# Changing a nanobody against a tetratrico peptide repeat protein

The target is a tetratrico peptide repeat-containing protein from Bacillales.

Target sequence: MEPKWETVVMNGWENKDDETKLIEYFLEVVDKYPNSARAKFELANAYDFTGQENKAISLYEDSISIGLDAEYEAYALLQLGSSLRNVGRIDDAIRILSDAEQRYPEFPSISMFLGIAMHDKNRNAEALRKNLNVMLRHVKTSDIERYRMALENYIKDIKS

Starting nanobody, numbered sequentially: QVQLVESGGGLVQPGGSLRLSCAASGFTLSIYAMGWFRQDPGKEREFVAALSSLKGYTAYADSVKGRFTISRDNAKNTLYLQMNNPKPEDTAVYYCARSKYGGANPDPSKYDYWGQGTQVTVSS

Co-folded model of the target and the binder:
């Protein structure tokens, strides 16, 4: 029977100021639910928060490989890409985030993290174009709409 | 555009071996779970094997466990099914498929792209 994950996660993060307790809590959650992709995803979050990105990377990969619901898979792919970037594996981050963007185009945050990783590789025009297009696609305020056509034209002209 | 192209099918003798290939284009194969299914005329597709995304966890139908091996070559973006000690009941059209999700799953409804299939015939 699946636990009430929101409660389990909230209880764990009561320990955010004690890294040892935070990690121990989510290790116990994984031990209690050893076949749960969600449990491994949440332990990965704790390792990422405490700066242990290489452990987080392995657990994000594991959680995705076991199988997450679409929403949590999107989060896991994004966070895997972010952790890869943080450890200097920029090309790997770009590959993961690019595929995640194709799979989950409704999650603009993936595109934003991809743009950050592109910037790390000096693909600055590509990064700028990507993030501006994300803003135009997902932000519908009247001020953006007033300038939409002009912005679309300028974005087409952004070159590397 | 996503494409899956199977090859390597044909006639094989019982106790022999055959390796099926599935060349993928339009996506990075290792990011998705992949599967092999097979189908006899007039029947529904039957699960054979699946390989999860990333870590590459495997699942096999009981009827092929120990005889067939699913694997991939990420550099060639190609999925494989090694068929050892095939039996006459393994005769079918074999399909490569890409999952909507990252986990290895025997349910064909979890797969969003399918190849055209390759015929495997195990002689008597």
């Amino acid at each position: 029977m699946e636990p009430k994950w929101e409660t389990v996660v909230m209880n764990g993060w009561e320990n955010k100021d004690d890294e040892t307790k935070l990690i121990e809590y989510f290790l116990e959650v994984v031990d209690k639910y050893p076949n749960s992709a969600r449990a491994k995803f949440e332990l990965a979050n704790a390792y990422d928060f405490t700066g242990q990105e290489n452990k987080a990377i392995s657990l994000y990969e594991d959680s995705i490989s076991i199988g997450l619901d679409a929403e949590y898979e999107a989060y896991a792919l994004l966070q895997l890409g972010s952790s890869l970037r943080n450890v200097g594996r920029i090309d790997d981050a770009i590959r993961i985030l690019s595929d995640a963007e194709q799979r989950y185009p409704e999650f603009p945050s993936i595109s934003m993290f991809l743009g950050i990783a592109m910037h790390d590789k000096n693909r600055n025009a590509e990064a700028l174009r990507k993030n501006l297009n994300v803003m135009l696609r997902h932000v519908k305020t009247s001020d953006i709409e007033r300038y939409r056509m002009a912005l679309e034209n300028y974005i087409k002209d952004i070159k590397s | 555009q996503v494409q899956l192209v199977e090859s390597g099918g044909g006639l094989v003798q019982p106790g022999g071996s055959l390796r099926l290939s599935c060349a993928a284009s339009g996506f990075t194969l290792s990011i998705y779970a992949m599967g092999w299914f097979r189908q006899d005329p007039g029947k529904e597709r039957e699960f054979v094997a699946a390989l999860s995304s990333l870590k590459g966890y495997t699942a096999y139908a009981d009827s092929v466990k120990g005889r067939f091996t699913i694997s991939r070559d990420n550099a060639k973006n190609t999925l494989y099914l090694q068929m050892n000690n095939p039996k006459p009941e393994d005769t079918a059209v074999y399909y490569c498929a890409r999952s909507k999700y990252g986990g290895a799953n025997p349910d064909p409804s979890k797969y969003d792209y399918w190849g055209q299939g390759t015929q495997v015939t195990v002689s008597s």

Every structure and binding effect described here is computed, not measured.

## Trial 1: Glutamine in place of Ser52

Problem. The binder's Ser52, in CDR2, rests against target Ser65. Is the glutamine variant predicted to bind more strongly than the starting design?

Solution. No, far more weakly. No reliable pose emerges, perhaps because the longer side chain lacks room. Ser52 stays.

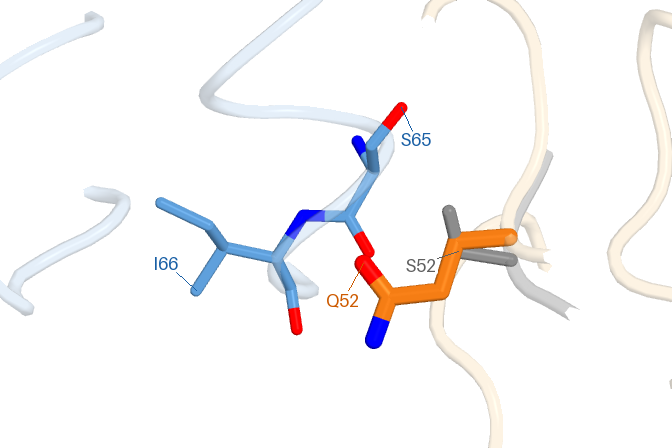
Glutamine (orange) in place of Ser52 (gray), with target Ser65 and Ile66 (blue). Only one of the repeated predictions is pictured each time, with dashes for its possible hydrogen bonds; the text follows the consensus of the predictions, so the two can differ.

## Trial 2: Arginine in place of Lys100, phenylalanine in place of Tyr101

Problem. In CDR3, Lys100 grazes target Glu73 and Arg103, and Tyr101 grazes that same glutamate. Say whether these changes raise predicted binding.

Solution. They do, giving a new running best. Arg100 hydrogen-bonds to target Arg103's backbone, and Phe101 packs against target Ala70. Either contact could explain the gain.

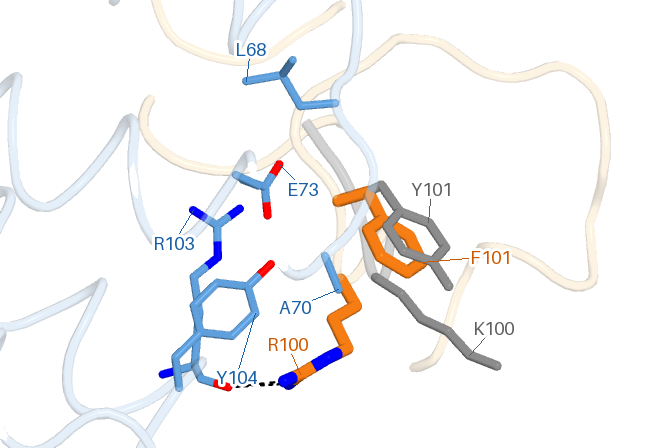
Arginine at 100 and phenylalanine at 101, with target Ala70, Glu73 and Arg103.

## Trial 3: Leucine in place of Ser52, histidine in place of Phe101

Problem. The binder's Ser52 and Phe101 meet target Ser65 and Ala70, respectively. What's the verdict on replacing both?

Solution. Unfavourable, with much weaker predicted binding and no dependable pose. Crowding at 52 would fit trial 1, though histidine may contribute. Neither change is kept.

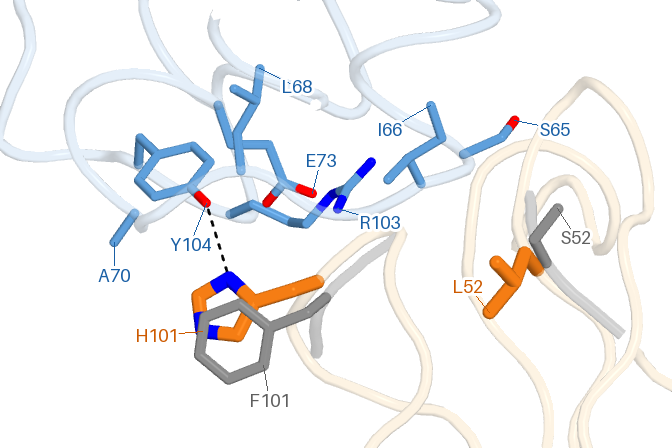
Leucine at 52 and histidine at 101, with target Ser65 and Ala70.

## Trial 4: Tryptophan in place of Phe101

Problem. The binder's Phe101 lies against target Ala70. Is the tryptophan variant a stronger predicted binder than the running best?

Solution. No, weaker, so Phe101 stays. Tryptophan still meets Ala70. Elsewhere, binder Thr28 gains a hydrogen bond to target Asp99, while binder Ile31 loses target Arg95, suggesting that the larger ring shifts the nanobody.

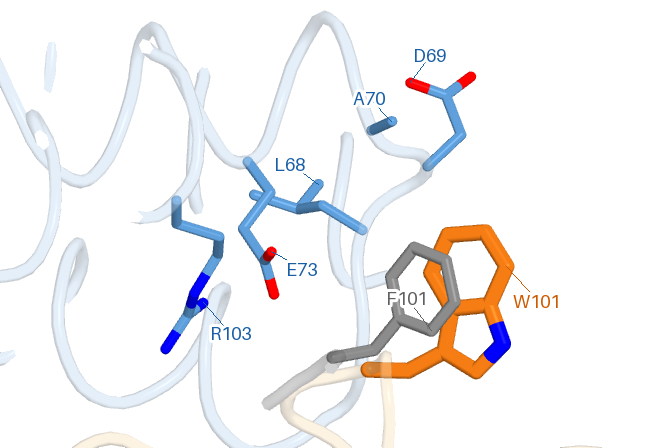
Tryptophan in place of Phe101, with target Asp69 and Ala70.

## Trial 5: Glutamine in place of Tyr57, tryptophan in place of Arg100

Problem. CDR2's Tyr57 hydrogen-bonds to target Asp62 and covers Asp62, Ser65 and Ile66. Binder Arg100 bonds to target Arg103's backbone. Say whether the pair raises predicted binding.

Solution. It doesn't; it lowers it sharply and is dropped. The pose is uncertain, so lost tyrosine contacts and tryptophan's bulk are only possible causes.

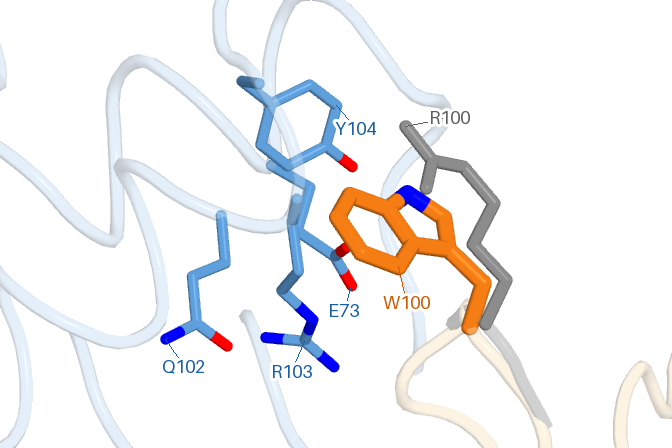
Tryptophan in place of Arg100, overlaid on the earlier pose, with target Glu73 and Arg103.

## Trial 6: Valine in place of Arg100

Problem. The binder's Arg100 reaches target Arg103's backbone. What's the verdict on valine?

Solution. Unfavourable, with weaker predicted binding, so arginine remains. Valine only brushes target Glu73, and its short, nonpolar side chain cannot supply the hydrogen bond, which probably explains the loss.

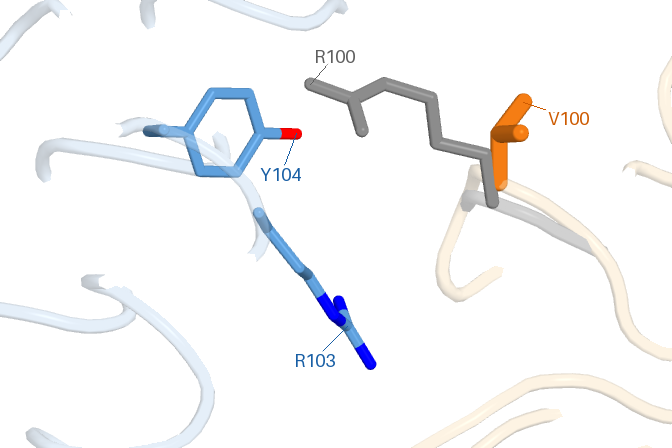
Valine in place of Arg100, with target Arg103 and Tyr104.

## Trial 7: Phenylalanine in place of Leu54, proline in place of Ala104

Problem. CDR2's Leu54 contacts target Glu61 and Ile64, while CDR3's Ala104 skims target Ser65. Is this variant predicted to bind more strongly than the running best?

Solution. Yes, much more strongly, and both changes carry forward. Phe54 keeps leucine's contacts and adds target Leu80 and Ile96. Pro104 lightly touches target Ser65 and Ile66, and binder Gly103 gains a backbone-to-backbone hydrogen bond with target Ile64. The aromatic ring plausibly buries more hydrophobic surface, while proline may stiffen CDR3; this trial cannot separate the two.

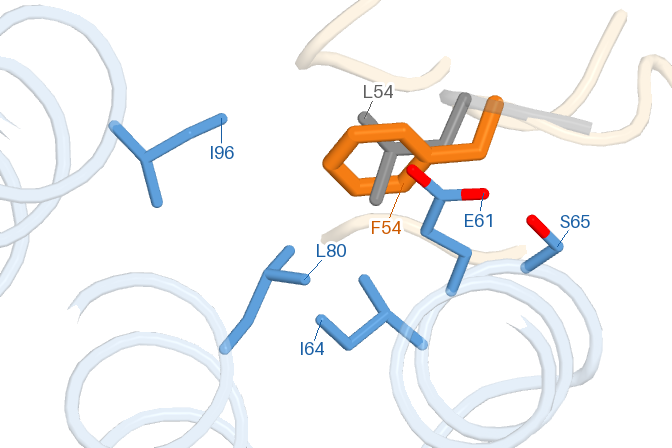
Phenylalanine in place of Leu54, with target Glu61, Ile64, Leu80 and Ile96.

## Trial 8: Serine in place of Lys55

Problem. CDR2's Lys55 hydrogen-bonds to target Ser58 and lies along Glu61, Asp62 and Ser65. Say whether serine raises predicted binding.

Solution. It doesn't; it lowers it greatly, so Lys55 stays. Serine keeps a backbone hydrogen bond to target Ser65 and adds a bond to Asp62, but loses the packing and the Ser58 bond. A long, positive side chain probably suits this acidic patch better.

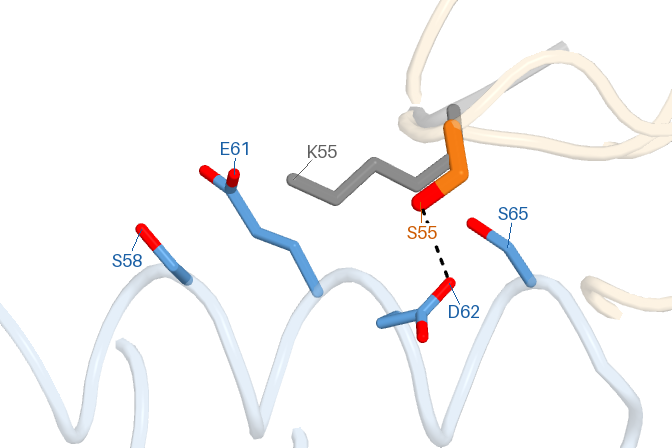
Serine in place of Lys55, with target Ser58, Glu61, Asp62 and Ser65.

## Trial 9: Glycine in place of Tyr32, alanine in place of Arg100

Problem. CDR1's Tyr32 rests on target Asp99 and Arg103. Binder Arg100 now only grazes target Glu73, Arg103 and Tyr104. What's the verdict on shrinking both?

Solution. Unfavourable: predicted binding is far weaker, and both changes are discarded. With no trustworthy pose, contacts cannot explain this, though removing two large side chains may leave the interface poorly filled.

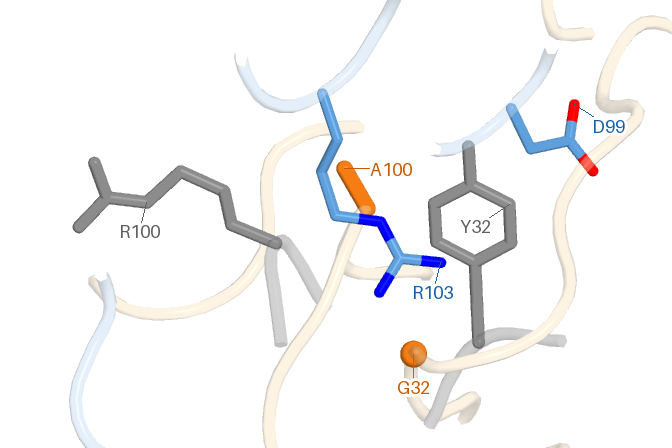
Glycine at 32 and alanine at 100, overlaid on the earlier pose, with target Asp99 and Arg103.

## Trial 10: Phenylalanine in place of Ile31

Problem. CDR1's Ile31 packs against target Arg95, Ile96 and Asp99, and its backbone hydrogen-bonds to Arg103. Is the phenylalanine variant a stronger predicted binder?

Solution. Yes, stronger, and it becomes the running best. Those contacts persist, while new hydrogen bonds join binder Tyr32 to target Asp99 and binder Arg100's backbone to target Arg103. The ring may fill the site better and settle its neighbours.

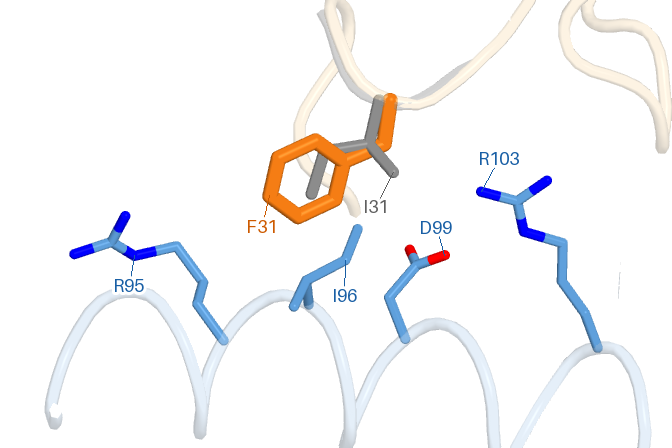
Phenylalanine in place of Ile31, with target Arg95, Ile96 and Asp99.

## Trial 11: Tyrosine in place of Phe101

Problem. The binder's Phe101 now contacts target Ala70 and Glu73. Say whether restoring tyrosine raises predicted binding.

Solution. It doesn't; predicted binding is about flat, and Phe101 stays. Tyrosine makes the same contacts, so its hydroxyl seems unimportant. This hints that Arg100 drove trial 2's gain, although the surrounding design has since changed.

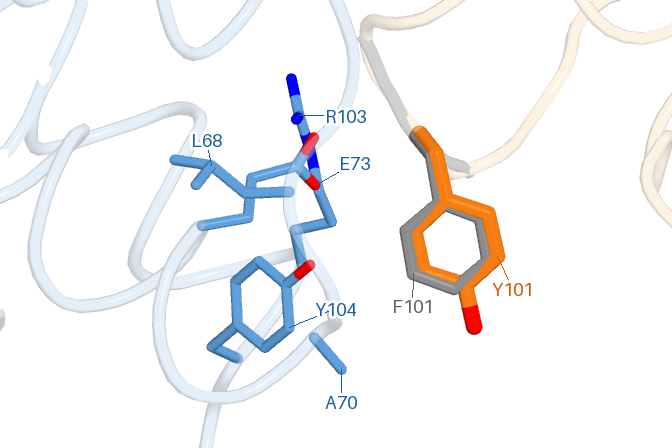
Tyrosine in place of Phe101, with target Ala70 and Glu73.

## Trial 12: Arginine in place of Phe31

Problem. The binder's Phe31 covers target Arg95, Ile96 and Asp99. What's the verdict on arginine?

Solution. Unfavourable, with far weaker predicted binding, so Phe31 remains. Arginine forms a salt bridge with target Asp99 but sits near positive Arg95, and binder Arg100 loses its backbone bond to target Arg103. Repulsion and the missing ring probably outweigh the salt bridge.

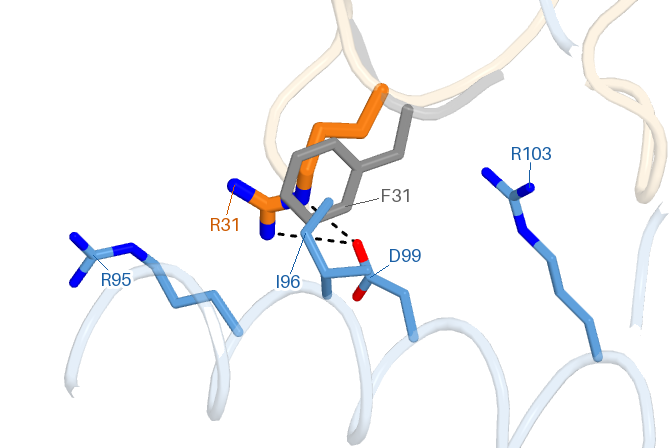
Arginine in place of Phe31, with target Arg95, Ile96 and Asp99.

## Trial 13: Glutamine in place of Phe101

Problem. The binder's Phe101 leans on target Ala70 and Glu73. Is the glutamine variant predicted to bind more strongly?

Solution. No, about equally, and the running best stands. Glutamine keeps the Glu73 contact and trades Ala70 for a hydrogen bond to target Leu68's backbone, apparently an even exchange.

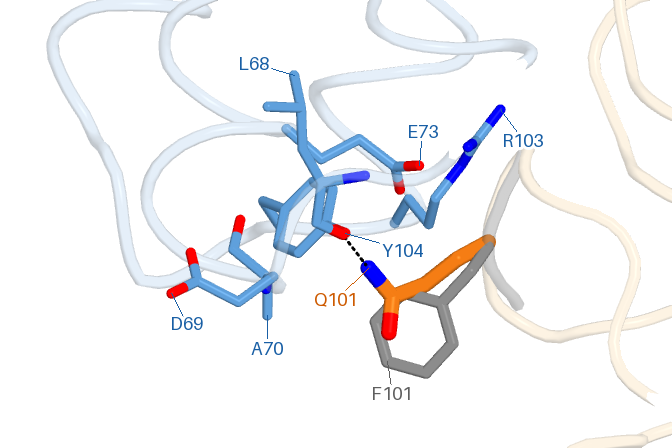
Glutamine in place of Phe101, with target Leu68, Ala70 and Glu73.

## Trial 14: Histidine in place of Arg100, tryptophan in place of Phe101

Problem. Binder Arg100 hydrogen-bonds to target Arg103 through side chain and backbone, while Phe101 meets target Ala70 and Glu73. Say whether the pair raises predicted binding.

Solution. It doesn't; it lowers it and is set aside. Histidine packs against Arg103 but keeps only the bond from its own backbone, and tryptophan moves to target Asp69. Both may cost something, as trials 4 and 6 suggest.

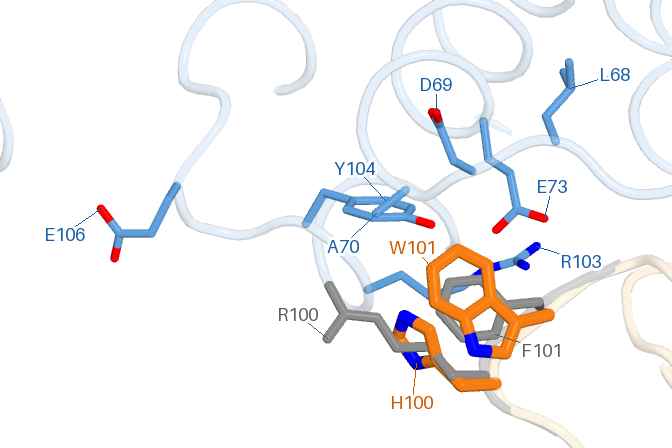
Histidine at 100 and tryptophan at 101, with target Asp69, Ala70 and Arg103.

## Trial 15: Glutamine in place of Phe31, serine in place of Phe101

Problem. Binder Phe31 contacts target Arg95, Ile96 and Asp99, and binder Phe101 contacts target Ala70 and Glu73. What's the verdict on two polar replacements?

Solution. Unfavourable: predicted binding falls steeply, so both rings stay. No convincing pose emerges. Position 101's tolerance of glutamine casts suspicion on 31, but neither change is tested alone.

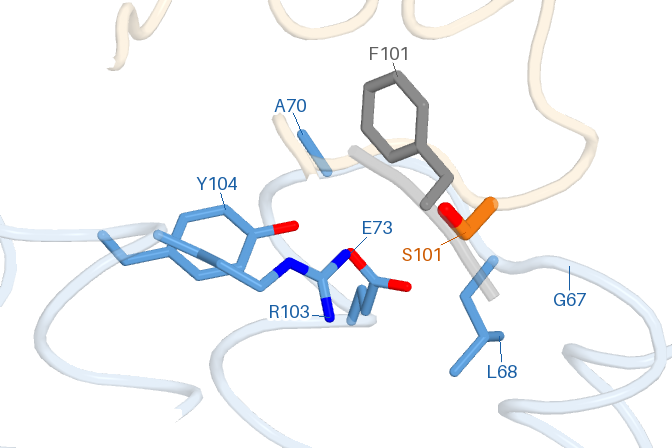
Serine in place of Phe101, with target Ala70 and Glu73.

## Trial 16: Valine in place of Thr28

Problem. CDR1's Thr28 now just skims target Arg95. Is the valine variant a stronger predicted binder?

Solution. No, roughly equivalent, and Thr28 stays. Similarly shaped valine makes the same glancing contact, suggesting that the hydroxyl contributes little.

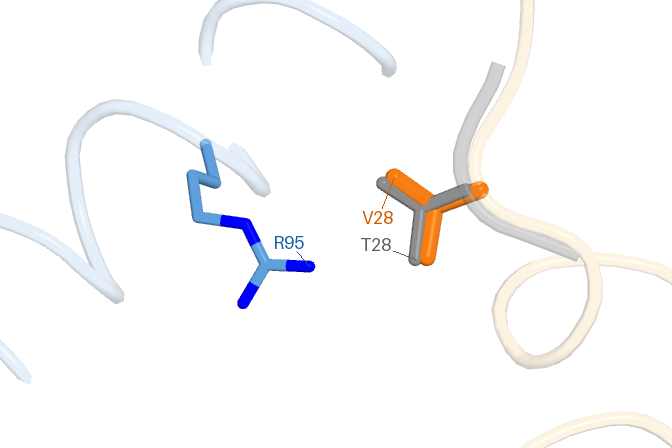
Valine in place of Thr28, with target Arg95.

## Trial 17: Leucine in place of Phe54, serine in place of Lys55

Problem. Binder Phe54 touches target Glu61, Ile64, Leu80 and Ile96, while binder Lys55 spans target Ser58, Glu61, Asp62 and Ser65. Say whether these changes raise predicted binding.

Solution. They don't; they lower it greatly, and neither is kept. Leucine loses Leu80 and Ile96, while serine again trades lysine's side-chain contacts for a bond to Asp62. Serine alone is costly in trial 8, so leucine's share is unclear.

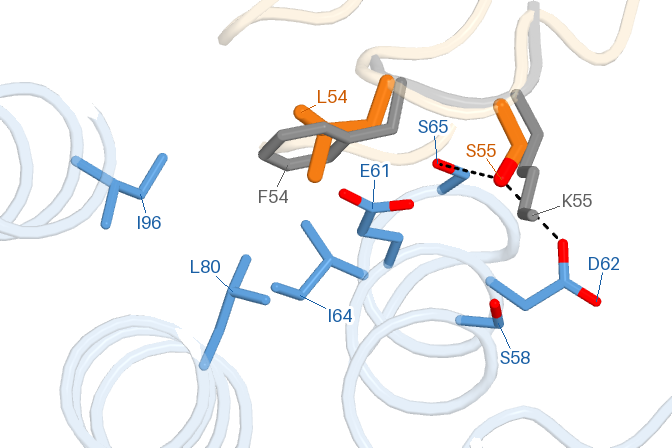
Leucine at 54 and serine at 55, with target Asp62, Leu80 and Ile96.

## What this target wants from a binder

The overall best comes from trial 10 and is predicted to bind far more strongly than the start. Its new residues are Phe31, Phe54, Arg100, Phe101 and Pro104.

Final sequence: QVQLVESGGGLVQPGGSLRLSCAASGFTLSFYAMGWFRQDPGKEREFVAALSSFKGYTAYADSVKGRFTISRDNAKNTLYLQMNNPKPEDTAVYYCARSRFGGPNPDPSKYDYWGQGTQVTVSS

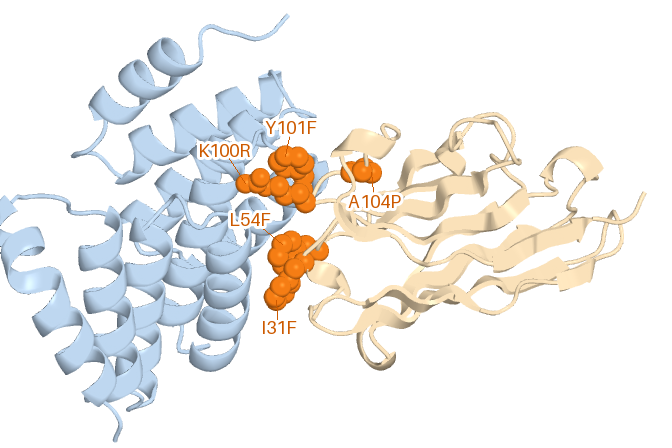
The final complex, with the target pale blue, the binder pale orange and changed side chains as orange spheres.

The predictions favour phenylalanine at binder positions 31 and 54, both against target Ile96 on this largely helical surface, although Phe54 shares its credit with Pro104. They also favour small serine at 52, long, positive lysine at 55 beside target Glu61 and Asp62, and arginine at 100 reaching target Arg103's backbone. The binder's hydrogen-bonding Tyr32 and Tyr57 look worth keeping, though neither is changed alone. Position 101 accepts phenylalanine, tyrosine or glutamine, and 28 accepts threonine or valine.

The predictions disfavour bulk at 52, tryptophan at 101, shorter side chains at 55 or 100, and positive charge at 31 beside target Arg95.